# Antibody variants against the transcriptional regulator CueR

A tyrosine on one of the helices of CueR lies in the middle of this site, where side chains from all three heavy-chain CDRs of the starting antibody Fv meet it. The target is an HTH-type transcriptional regulator from Pseudomonadota. All structures and outcomes here are computed predictions, and none has been measured in an experiment.

Target sequence: MNIGDVSARTGLPAKTIRYYEDINLIKPLRDDNGYRRFREQDVHKLNFLGRARALGFTIEDCRTLLALYEDETRASADVKQVARDHLAQVEAKIADLNAMRETLSHLIDACAGDDRPDCPILQDLGGKG

Starting Fv: VH: QVQLVQSGAEVKKPGASVKVSCKASGYTDPDDIIHWVRQAPGQGLEWMGYILPNIDLTKYNEKFKGKATMTSDTSASTAYMELSSLRSDDTAVYYCARSTFFNPFALDYWGQGTTVTVSS VL: DIVMTQSPSTLSASVGDRVTITCKASQSIEDYLAWYQQKPGKAPKLLISDASTLQSGVPSRFSGSGSGTEFTLTISSLQPDDFATYFCQQTLETPLTFGQGTKLEIK

Predicted complex (target, then binder):
């Protein structure tokens, strides 16, 4: 299976697949002509990586999760801990975005929205005081 | 928005070395990639390599192996590139630039550049 | 290594003109191509990725097209701010390679 076939099957761009090889997340075989040859296990790894990255796992997390996925002696607690740590980071980002939304909503409600130059939005952006 | 701020201009004699810094600030991701690109006077752009600081992984353009050494300090959000055994033809502007996981080879934010001048 | 060749090397044009810069790859790179603008003494700025995707904040008068080995950057109505050097770059694989540049000058 060539890189074009794998790209179509996984939905990953060819540049992303080449990048994963470049950083040693995958190691496809090479045929006699030097073209990449992907096995079904390579496709499964690429699908796993695509889903993990879409959930925001770092490349370091992806290496850990992929190693655990392939280790038949793995403890599910180790996988759960990696996911818990990542969820905490996602929840922190959500909290920051919610605070930002509340600040903007409050400033918008306080702004007259007319021809006058006074505006709390500009006052807040211009300084804290 | 991401901002990359590089260290200041350097004037060096042949045989010396120089270390250029690139500090990232603003919205960043642990898996952001820092590339180094050089531009000799009146010339085009030449990719030197990249570093992925989160896993301390480097990839060099073969032309610059042994000339350039890329490192990073993730606690300071700073990437470094050291040039060794400087020659006059190493005179150039050296840029750091960033890419993300989603488009790892497109350079969406660039530092201001660091001019390195090698003269006797 | 993938060689990127731009044409023309220099282009003279007037404000309001439609200009086209071409970029040719030595092998197919699908649509994995970026365009950059560089003004004198400044860092390059990414204009277009993936052959045709306009970067945020880039004016809509810039457009990119092409796939495989031949690509174009078009400026539909040239503005004074557009006089600069333009580079293409393949974004498919390392080593990353750039075209030699096209200098767009005021006529």
């Amino acid at each position: 299976m060539n890189i074009g076939d794998v790209s179509a099957r996984t939905g990953l761009p060819a540049k992303t697949i080449r990048y994963y090889e470049d950083i040693n997340l995958i190691k496809p075989l090479r045929d006699d002509n030097g073209y990449r040859r992907f096995r079904e296990q390579d496709v499964h790894k690429l699908n796993f990586l695509g889903r993990a990255r879409a959930l925001g796992f770092t490349i370091e997390d992806c290496r850990t999760l992929l190693a655990l996925y392939e280790d038949e002696t793995r403890a599910s607690a180790d996988v759960k801990q990696v996911a818990r740590d990542h969820l905490a980071q996602v929840e922190a980002k959500i909290a920051d975005l919610n605070a930002m939304r509340e600040t903007l909503s409050h400033l918008i409600d306080a702004c007259a929205g007319d021809d006058r130059p006074d505006c709390p939005i500009l006052q807040d952006l211009g300084g804290k005081g | 928005q991401v901002q990359l701020v590089q260290s200041g201009a350097e004037v060096k004699k042949p045989g010396a070395s120089v270390k250029v810094s690139c500090k990232a600030s603003g919205y960043t991701d642990p898996d952001d990639i820092i590339h180094w690109v050089r531009q000799a006077p009146g010339q085009g752009l030449e990719w030197m390599g990249y570093i992925l600081p989160n896993i301390d992984l480097t990839k060099y353009n073969e032309k610059f192996k042994g000339k350039a050494t890329m490192t990073s300090d993730t606690s300071a959000s700073t990437a470094y590139m050291e040039l060794s055994s400087l020659r006059s033809d190493d005179t150039a502007v050296y840029y750091c630039a960033r890419s993300t996981f989603f488009n790892p080879f497109a350079l969406d934010y660039w530092g201001q550049g660091t001019t390195v001048t090698v003269s006797s | 290594d993938i060689v990127m060749t731009q044409s023309p090397s220099t282009l003279s044009a007037s404000v309001g003109d439609r200009v086209t810069i071409t970029c040719k790859a030595s092998q197919s790179i699908e649509d994995y191509l970026a365009w950059y603008q560089q003004k004198p003494g400044k860092a390059p700025k990414l204009l277009i990725s993936d052959a045709s995707t306009l970067q945020s904040g880039v004016p809509s008068r810039f457009s990119g097209s092409g796939s495989g080995t031949e690509f174009t950057l078009t400026i539909s109505s040239l503005q004074p701010d557009d006089f600069a050097t333009y580079f293409c770059q393949q974004t498919l694989e390392t080593p990353l390679t750039f075209g030699q540049g096209t200098k767009l000058e005021i006529k």

Numbering is sequential along each chain, and binder residues are marked heavy or light. The tyrosine is target Y19. Around it, the target presents hydrophobic I23 and I59, basic K15, R18 and R53, and acidic D22 and E60. Each design is made from the current lead and compared with it, beginning with the starting Fv.

## Heavy D31S

Heavy D31S is flagged for a large drop in predicted affinity. In CDR-H1, the aspartate forms a salt bridge with target R53, rests against target T58 and I59, and hydrogen-bonds to the I59 backbone. The serine design cannot be placed reliably on the target. A shorter, neutral side chain probably cannot sustain this network.

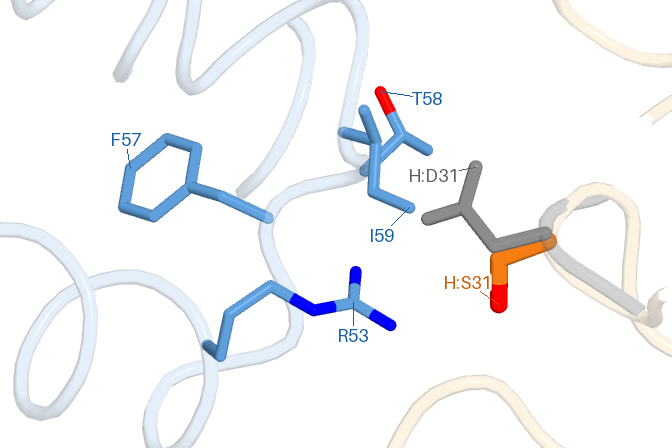
Heavy D31S laid onto the earlier design's pose, with the old side chain gray, the new one orange, and target R53, F57, T58 and I59 blue. Only one of the repeated predictions is pictured each time, with dashes for its possible hydrogen bonds; some don't hold up in repeat predictions, and the text doesn't count them.

## Light E93R

Under light E93R, predicted affinity goes down sharply. The CDR-L3 glutamate lies against target R18 and forms a salt bridge with it. The mutant has no dependable modelled complex, but placing one arginine opposite another plausibly turns attraction into repulsion.

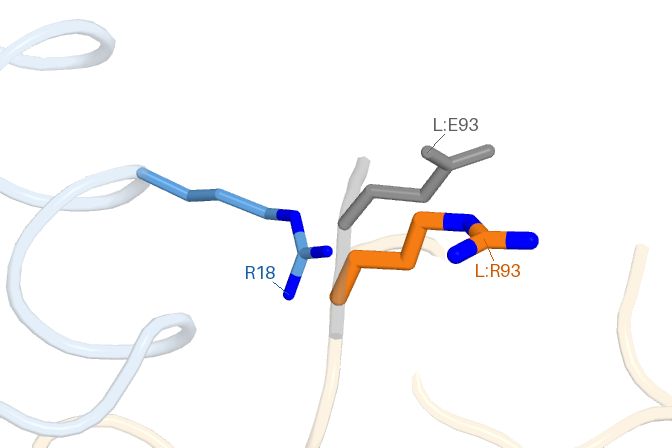
Light E93R beside target R18.

## Heavy L57D

With heavy L57D, modelled binding is far worse. This CDR-H2 leucine makes a hydrophobic contact with target I23. Where the aspartate design would sit is uncertain; the likely cost is removing water from a carboxylate beside a side chain that cannot compensate for it.

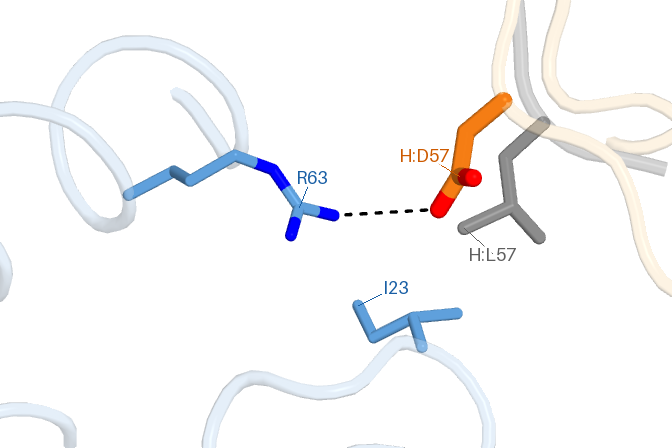
Heavy L57D with target I23 and R63.

## Light T94V

The computed verdict on light T94V is strongly detrimental. The CDR-L3 threonine hydrogen-bonds to target D22, and the valine design yields no trustworthy pose. Valine has nearly the same shape, with a methyl in place of the hydroxyl, which suggests that the hydrogen bond matters.

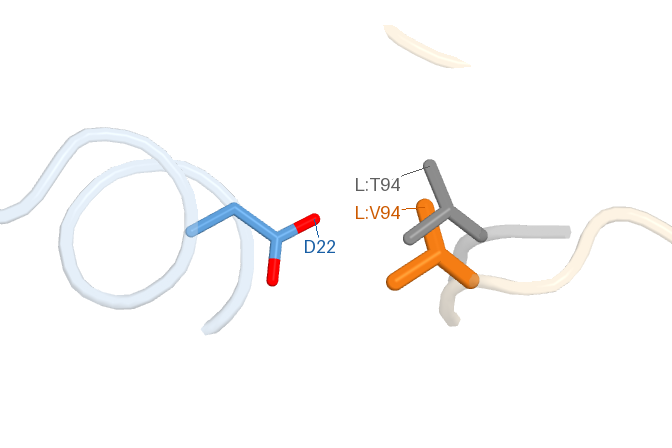
Light T94V beside target D22.

## Light T91E

Light T91E is probably indistinguishable from the current lead in predicted affinity. The CDR-L3 threonine only grazes target K15, whereas glutamate forms a salt bridge with it. That lysine already pairs with light D50, so a second acid may add too little to outweigh its desolvation. The mutation is not kept.

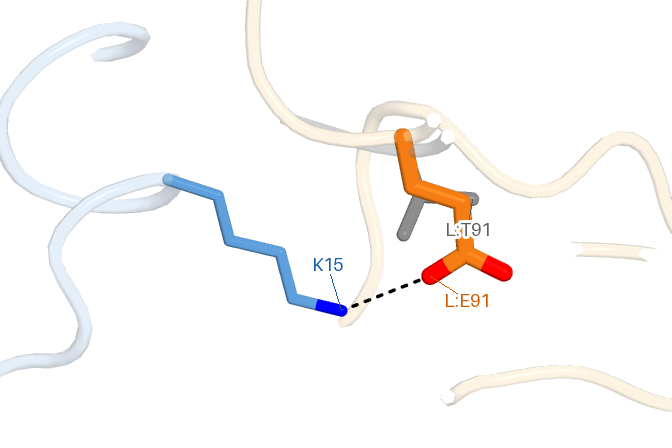
Light T91E beside target K15.

## Heavy F102E

If the binder takes heavy F102E, its complex is expected to form more readily. Both side chains at this CDR-H3 position make only marginal contact with target K15, so direct contacts do not explain the gain. An acid may benefit from longer-range attraction to this basic part of the target. This design becomes the current lead.

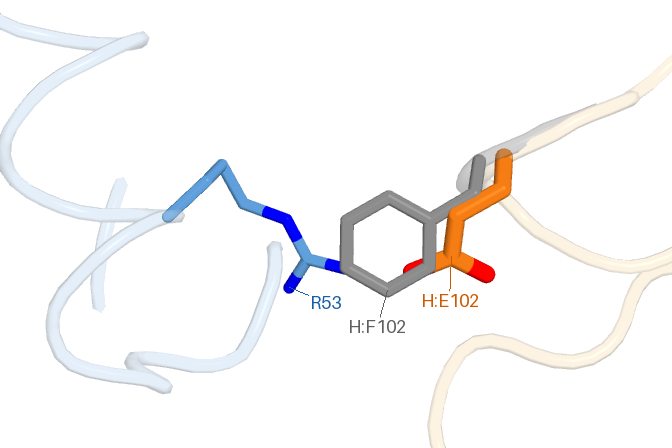
Heavy F102E with target R53.

## Heavy P104Y

Heavy P104Y draws a flag for much lower predicted affinity. The CDR-H3 proline sits against target Y19, and the tyrosine design has no reliable placement. The larger ring may not fit, and losing proline's backbone constraint may also unsettle the loop.

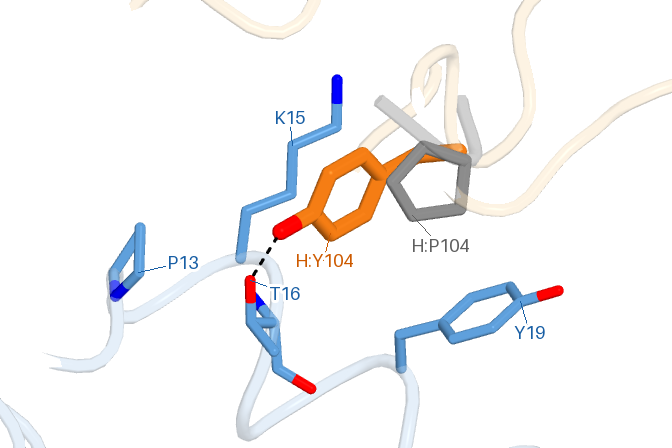
Heavy P104Y among target P13, K15, T16 and Y19.

## Heavy N103I

Under heavy N103I, computed affinity falls steeply. The CDR-H3 asparagine hydrogen-bonds to target K15. The new contacts cannot be assigned with confidence, but an isoleucine side chain has no acceptor for the lysine's ammonium group, a likely reason for the loss.

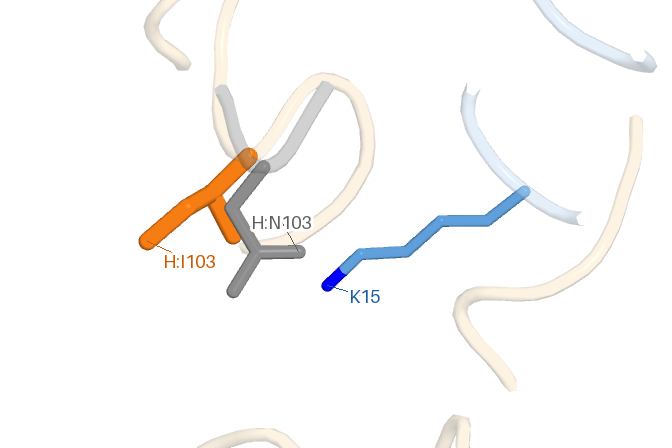
Heavy N103I beside target K15.

## Light T94I

With light T94I, predicted binding is far worse. Isoleucine touches target D22 but gives up the threonine's hydrogen bond. Heavy K59 also trades its salt bridge with D22 for a hydrogen bond to that residue's backbone. Added packing of light Y32 with target P13, and light L92 with target K15, does not compensate. As with valine, the target's carboxylate seems to be left short of polar partners.

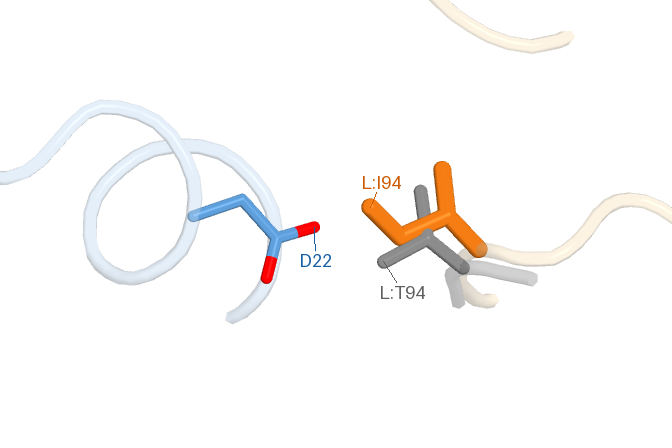
Light T94I beside target D22.

## Heavy N54S

The modelled verdict on heavy N54S is beneficial. In CDR-H2, asparagine brushes target T58 and E60, while serine brushes only E60. The neighbouring heavy I55 gains packing against target I59, so the smaller residue may let the loop settle closer. The mutation joins heavy F102E in the current lead.

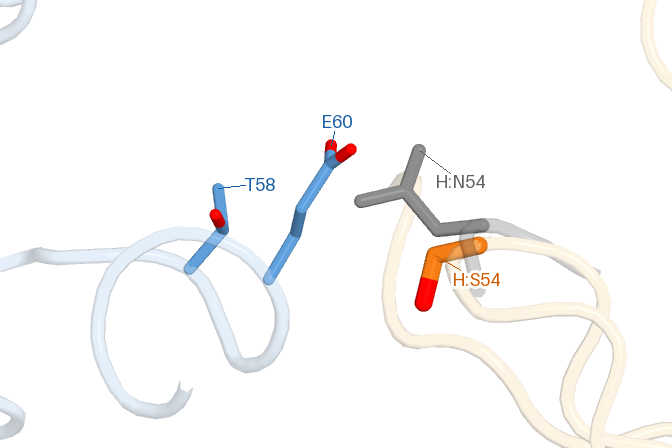
Heavy N54S with target T58 and E60.

## Heavy I55L

Heavy I55L is predicted to bind about as tightly as the current lead. The CDR-H2 isoleucine lies against target I59, E60 and R63; leucine keeps these contacts and also reaches target I23. This surface appears to accept either branching pattern, and isoleucine stays.

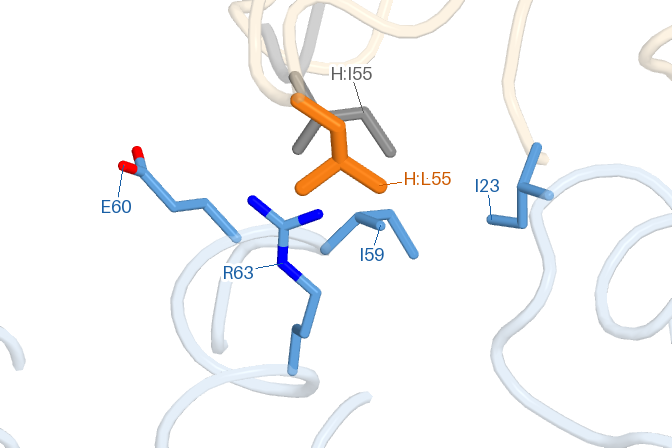
Heavy I55L among target I23, I59, E60 and R63.

## Heavy L52I

If the binder takes heavy L52I, its complex is expected to form less readily. This CDR-H2 side chain shifts its contact from target I23 to target Y19. Heavy Y50 gains packing with target D22, and light L92 with target K15, but covering I23 appears to be worth more. Leucine stays.

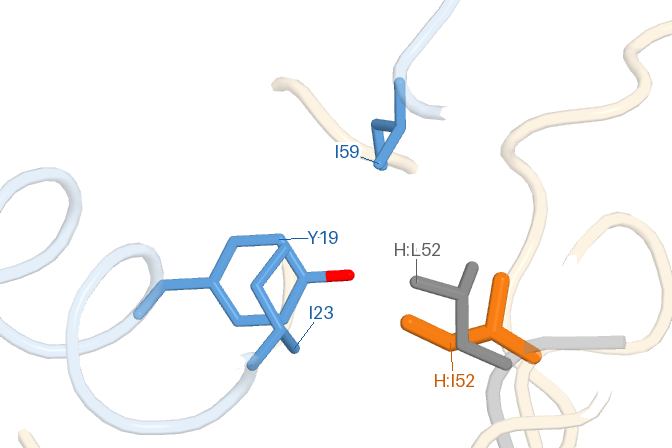
Heavy L52I with target Y19, I23 and I59.

## Heavy F101E

For heavy F101E, predicted affinity is essentially flat. The CDR-H3 phenylalanine nestles among target Y19, Y20, R53 and I59. Glutamate still touches both tyrosines, hydrogen-bonds to Y20, forms a salt bridge with R53 and makes a backbone hydrogen bond to target T16.

Elsewhere, heavy N103 and P104 gain packing with target K15, and heavy K59 bonds to the target D22 backbone. However, heavy F105 leaves target Y19, light E93 loses its salt bridge with target R18, and light T94 loses its hydrogen bond to D22. Gains and losses seem to cancel, and phenylalanine stays.

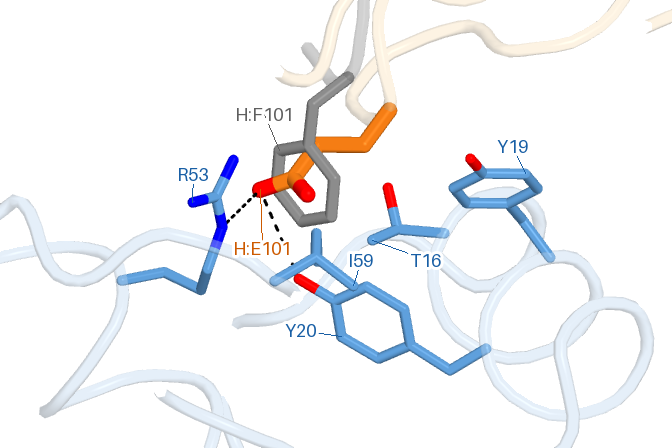
Heavy F101E among target T16, Y19, Y20, R53 and I59.

## Light T94K

Under light T94K, predicted affinity goes up. Lysine remains against target D22 and replaces the threonine's hydrogen bond with a salt bridge, while heavy K59 moves from its own salt bridge to the D22 backbone. Heavy F101 gains contact with target T16, although heavy Y50 leaves target I23 and heavy F105 leaves target Y19. Together with the valine and isoleucine results, this suggests that the position needs a hydrogen-bond donor, preferably a charged one. The mutation is carried into the current lead.

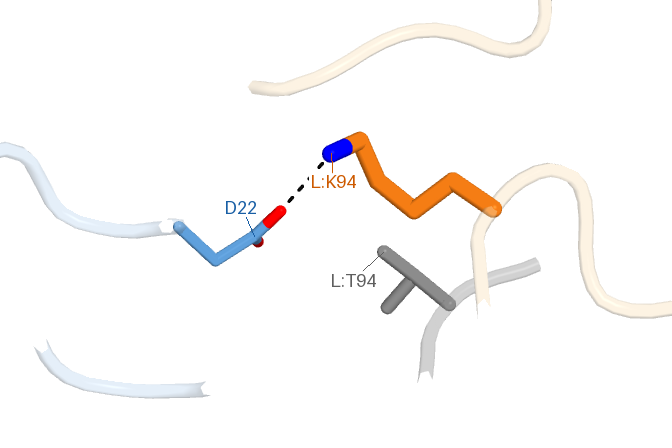
Light T94K beside target D22.

## Heavy I55L with light K94 in place

With heavy I55L on this background, modelled binding is about the same. Leucine again adds target I23 to the contacts with target I59, E60 and R63. An extra contact evidently need not bring a net benefit, and isoleucine is retained.

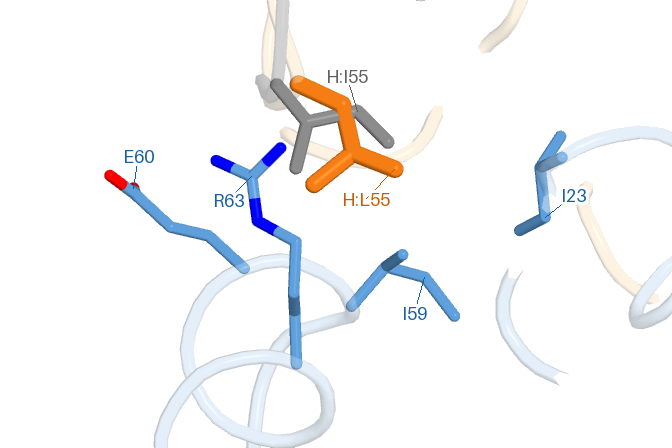
Heavy I55L with target I23, I59, E60 and R63.

## Heavy E102T

The computed verdict on heavy E102T is detrimental. Threonine, like glutamate, hardly reaches target K15, and heavy Y50 gains packing with target D22, so the contacts leave the loss unexplained. That glutamate outranks both phenylalanine and threonine points to its charge more than to polarity alone. Glutamate stays.

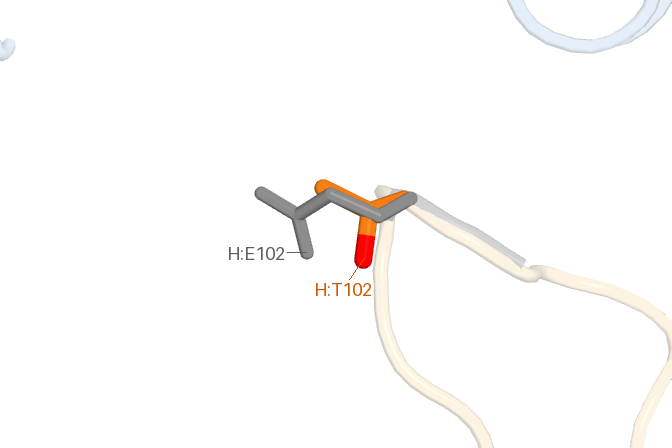
Heavy E102T, with no target residue near enough to be drawn.

## Heavy F101L

Heavy F101L is flagged as far looser than the current lead in predicted binding. Phenylalanine spans target T16, Y19, Y20, R53 and I59, whereas leucine keeps only Y19 and I59. A new contact between heavy Y50 and target Y19 does not make up the difference. Leucine probably lacks both the ring's broad surface and the polar bonds with which glutamate compensates.

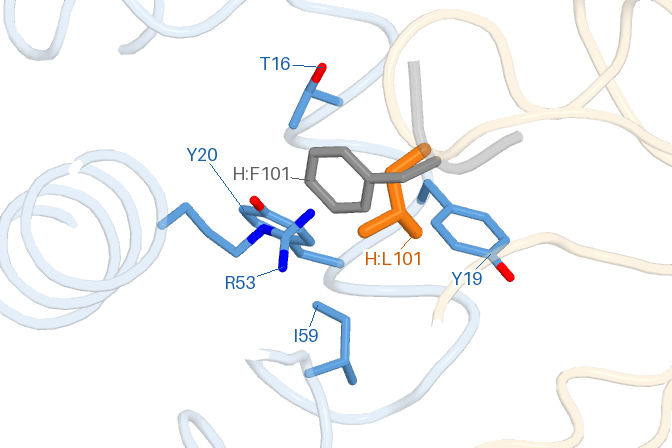
Heavy F101L among target T16, Y19, Y20, R53 and I59.

## Heavy F102E + heavy N54S + light T94K

The best design overall carries heavy F102E + heavy N54S + light T94K. It is predicted to bind far better than the starting Fv, and its interface is modelled with confidence.

Final Fv: VH: QVQLVQSGAEVKKPGASVKVSCKASGYTDPDDIIHWVRQAPGQGLEWMGYILPSIDLTKYNEKFKGKATMTSDTSASTAYMELSSLRSDDTAVYYCARSTFENPFALDYWGQGTTVTVSS VL: DIVMTQSPSTLSASVGDRVTITCKASQSIEDYLAWYQQKPGKAPKLLISDASTLQSGVPSRFSGSGSGTEFTLTISSLQPDDFATYFCQQTLEKPLTFGQGTKLEIK

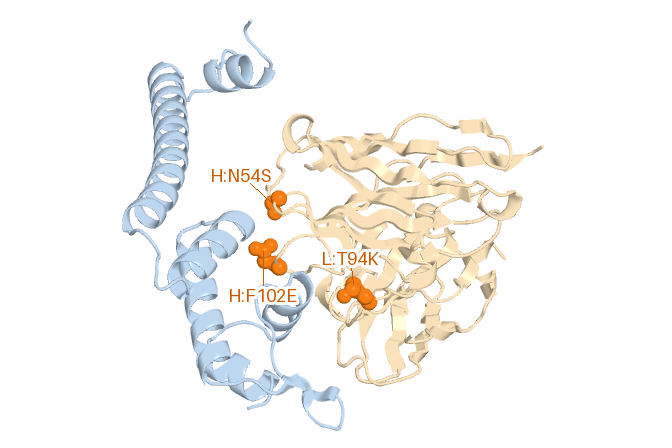
The whole final complex, with the target pale blue, the binder pale orange, and heavy E102, heavy S54 and light K94 as orange spheres.

## What CueR wants from a binder

At the centre, the predictions favor closely fitting nonpolar side chains: heavy I33 and P104 against target Y19, and leucines at heavy 52 and 57 against target I23. Heavy 101 is well served by phenylalanine reaching target Y20 and R53, with glutamate a comparable alternative. Heavy 55 accepts isoleucine or leucine.

Around that centre, they favor complementary polar partners: aspartate at heavy 31 for target R53, asparagine at heavy 103 for target K15, and a donor at light 94 for target D22, with lysine ahead of threonine. Glutamate is preferred to arginine at light 93, although light E30 supplies the salt bridge to target R18 in the final model. At the margins, they favor a small serine at heavy 54 and an acid at heavy 102.

The predictions argue against hydrophobic replacements facing target D22 or K15, a positive charge facing target R18, and an acid at heavy 57. They also disfavor tyrosine at heavy 104, isoleucine at heavy 52 and leucine at heavy 101, where shape appears to matter as well as hydrophobicity.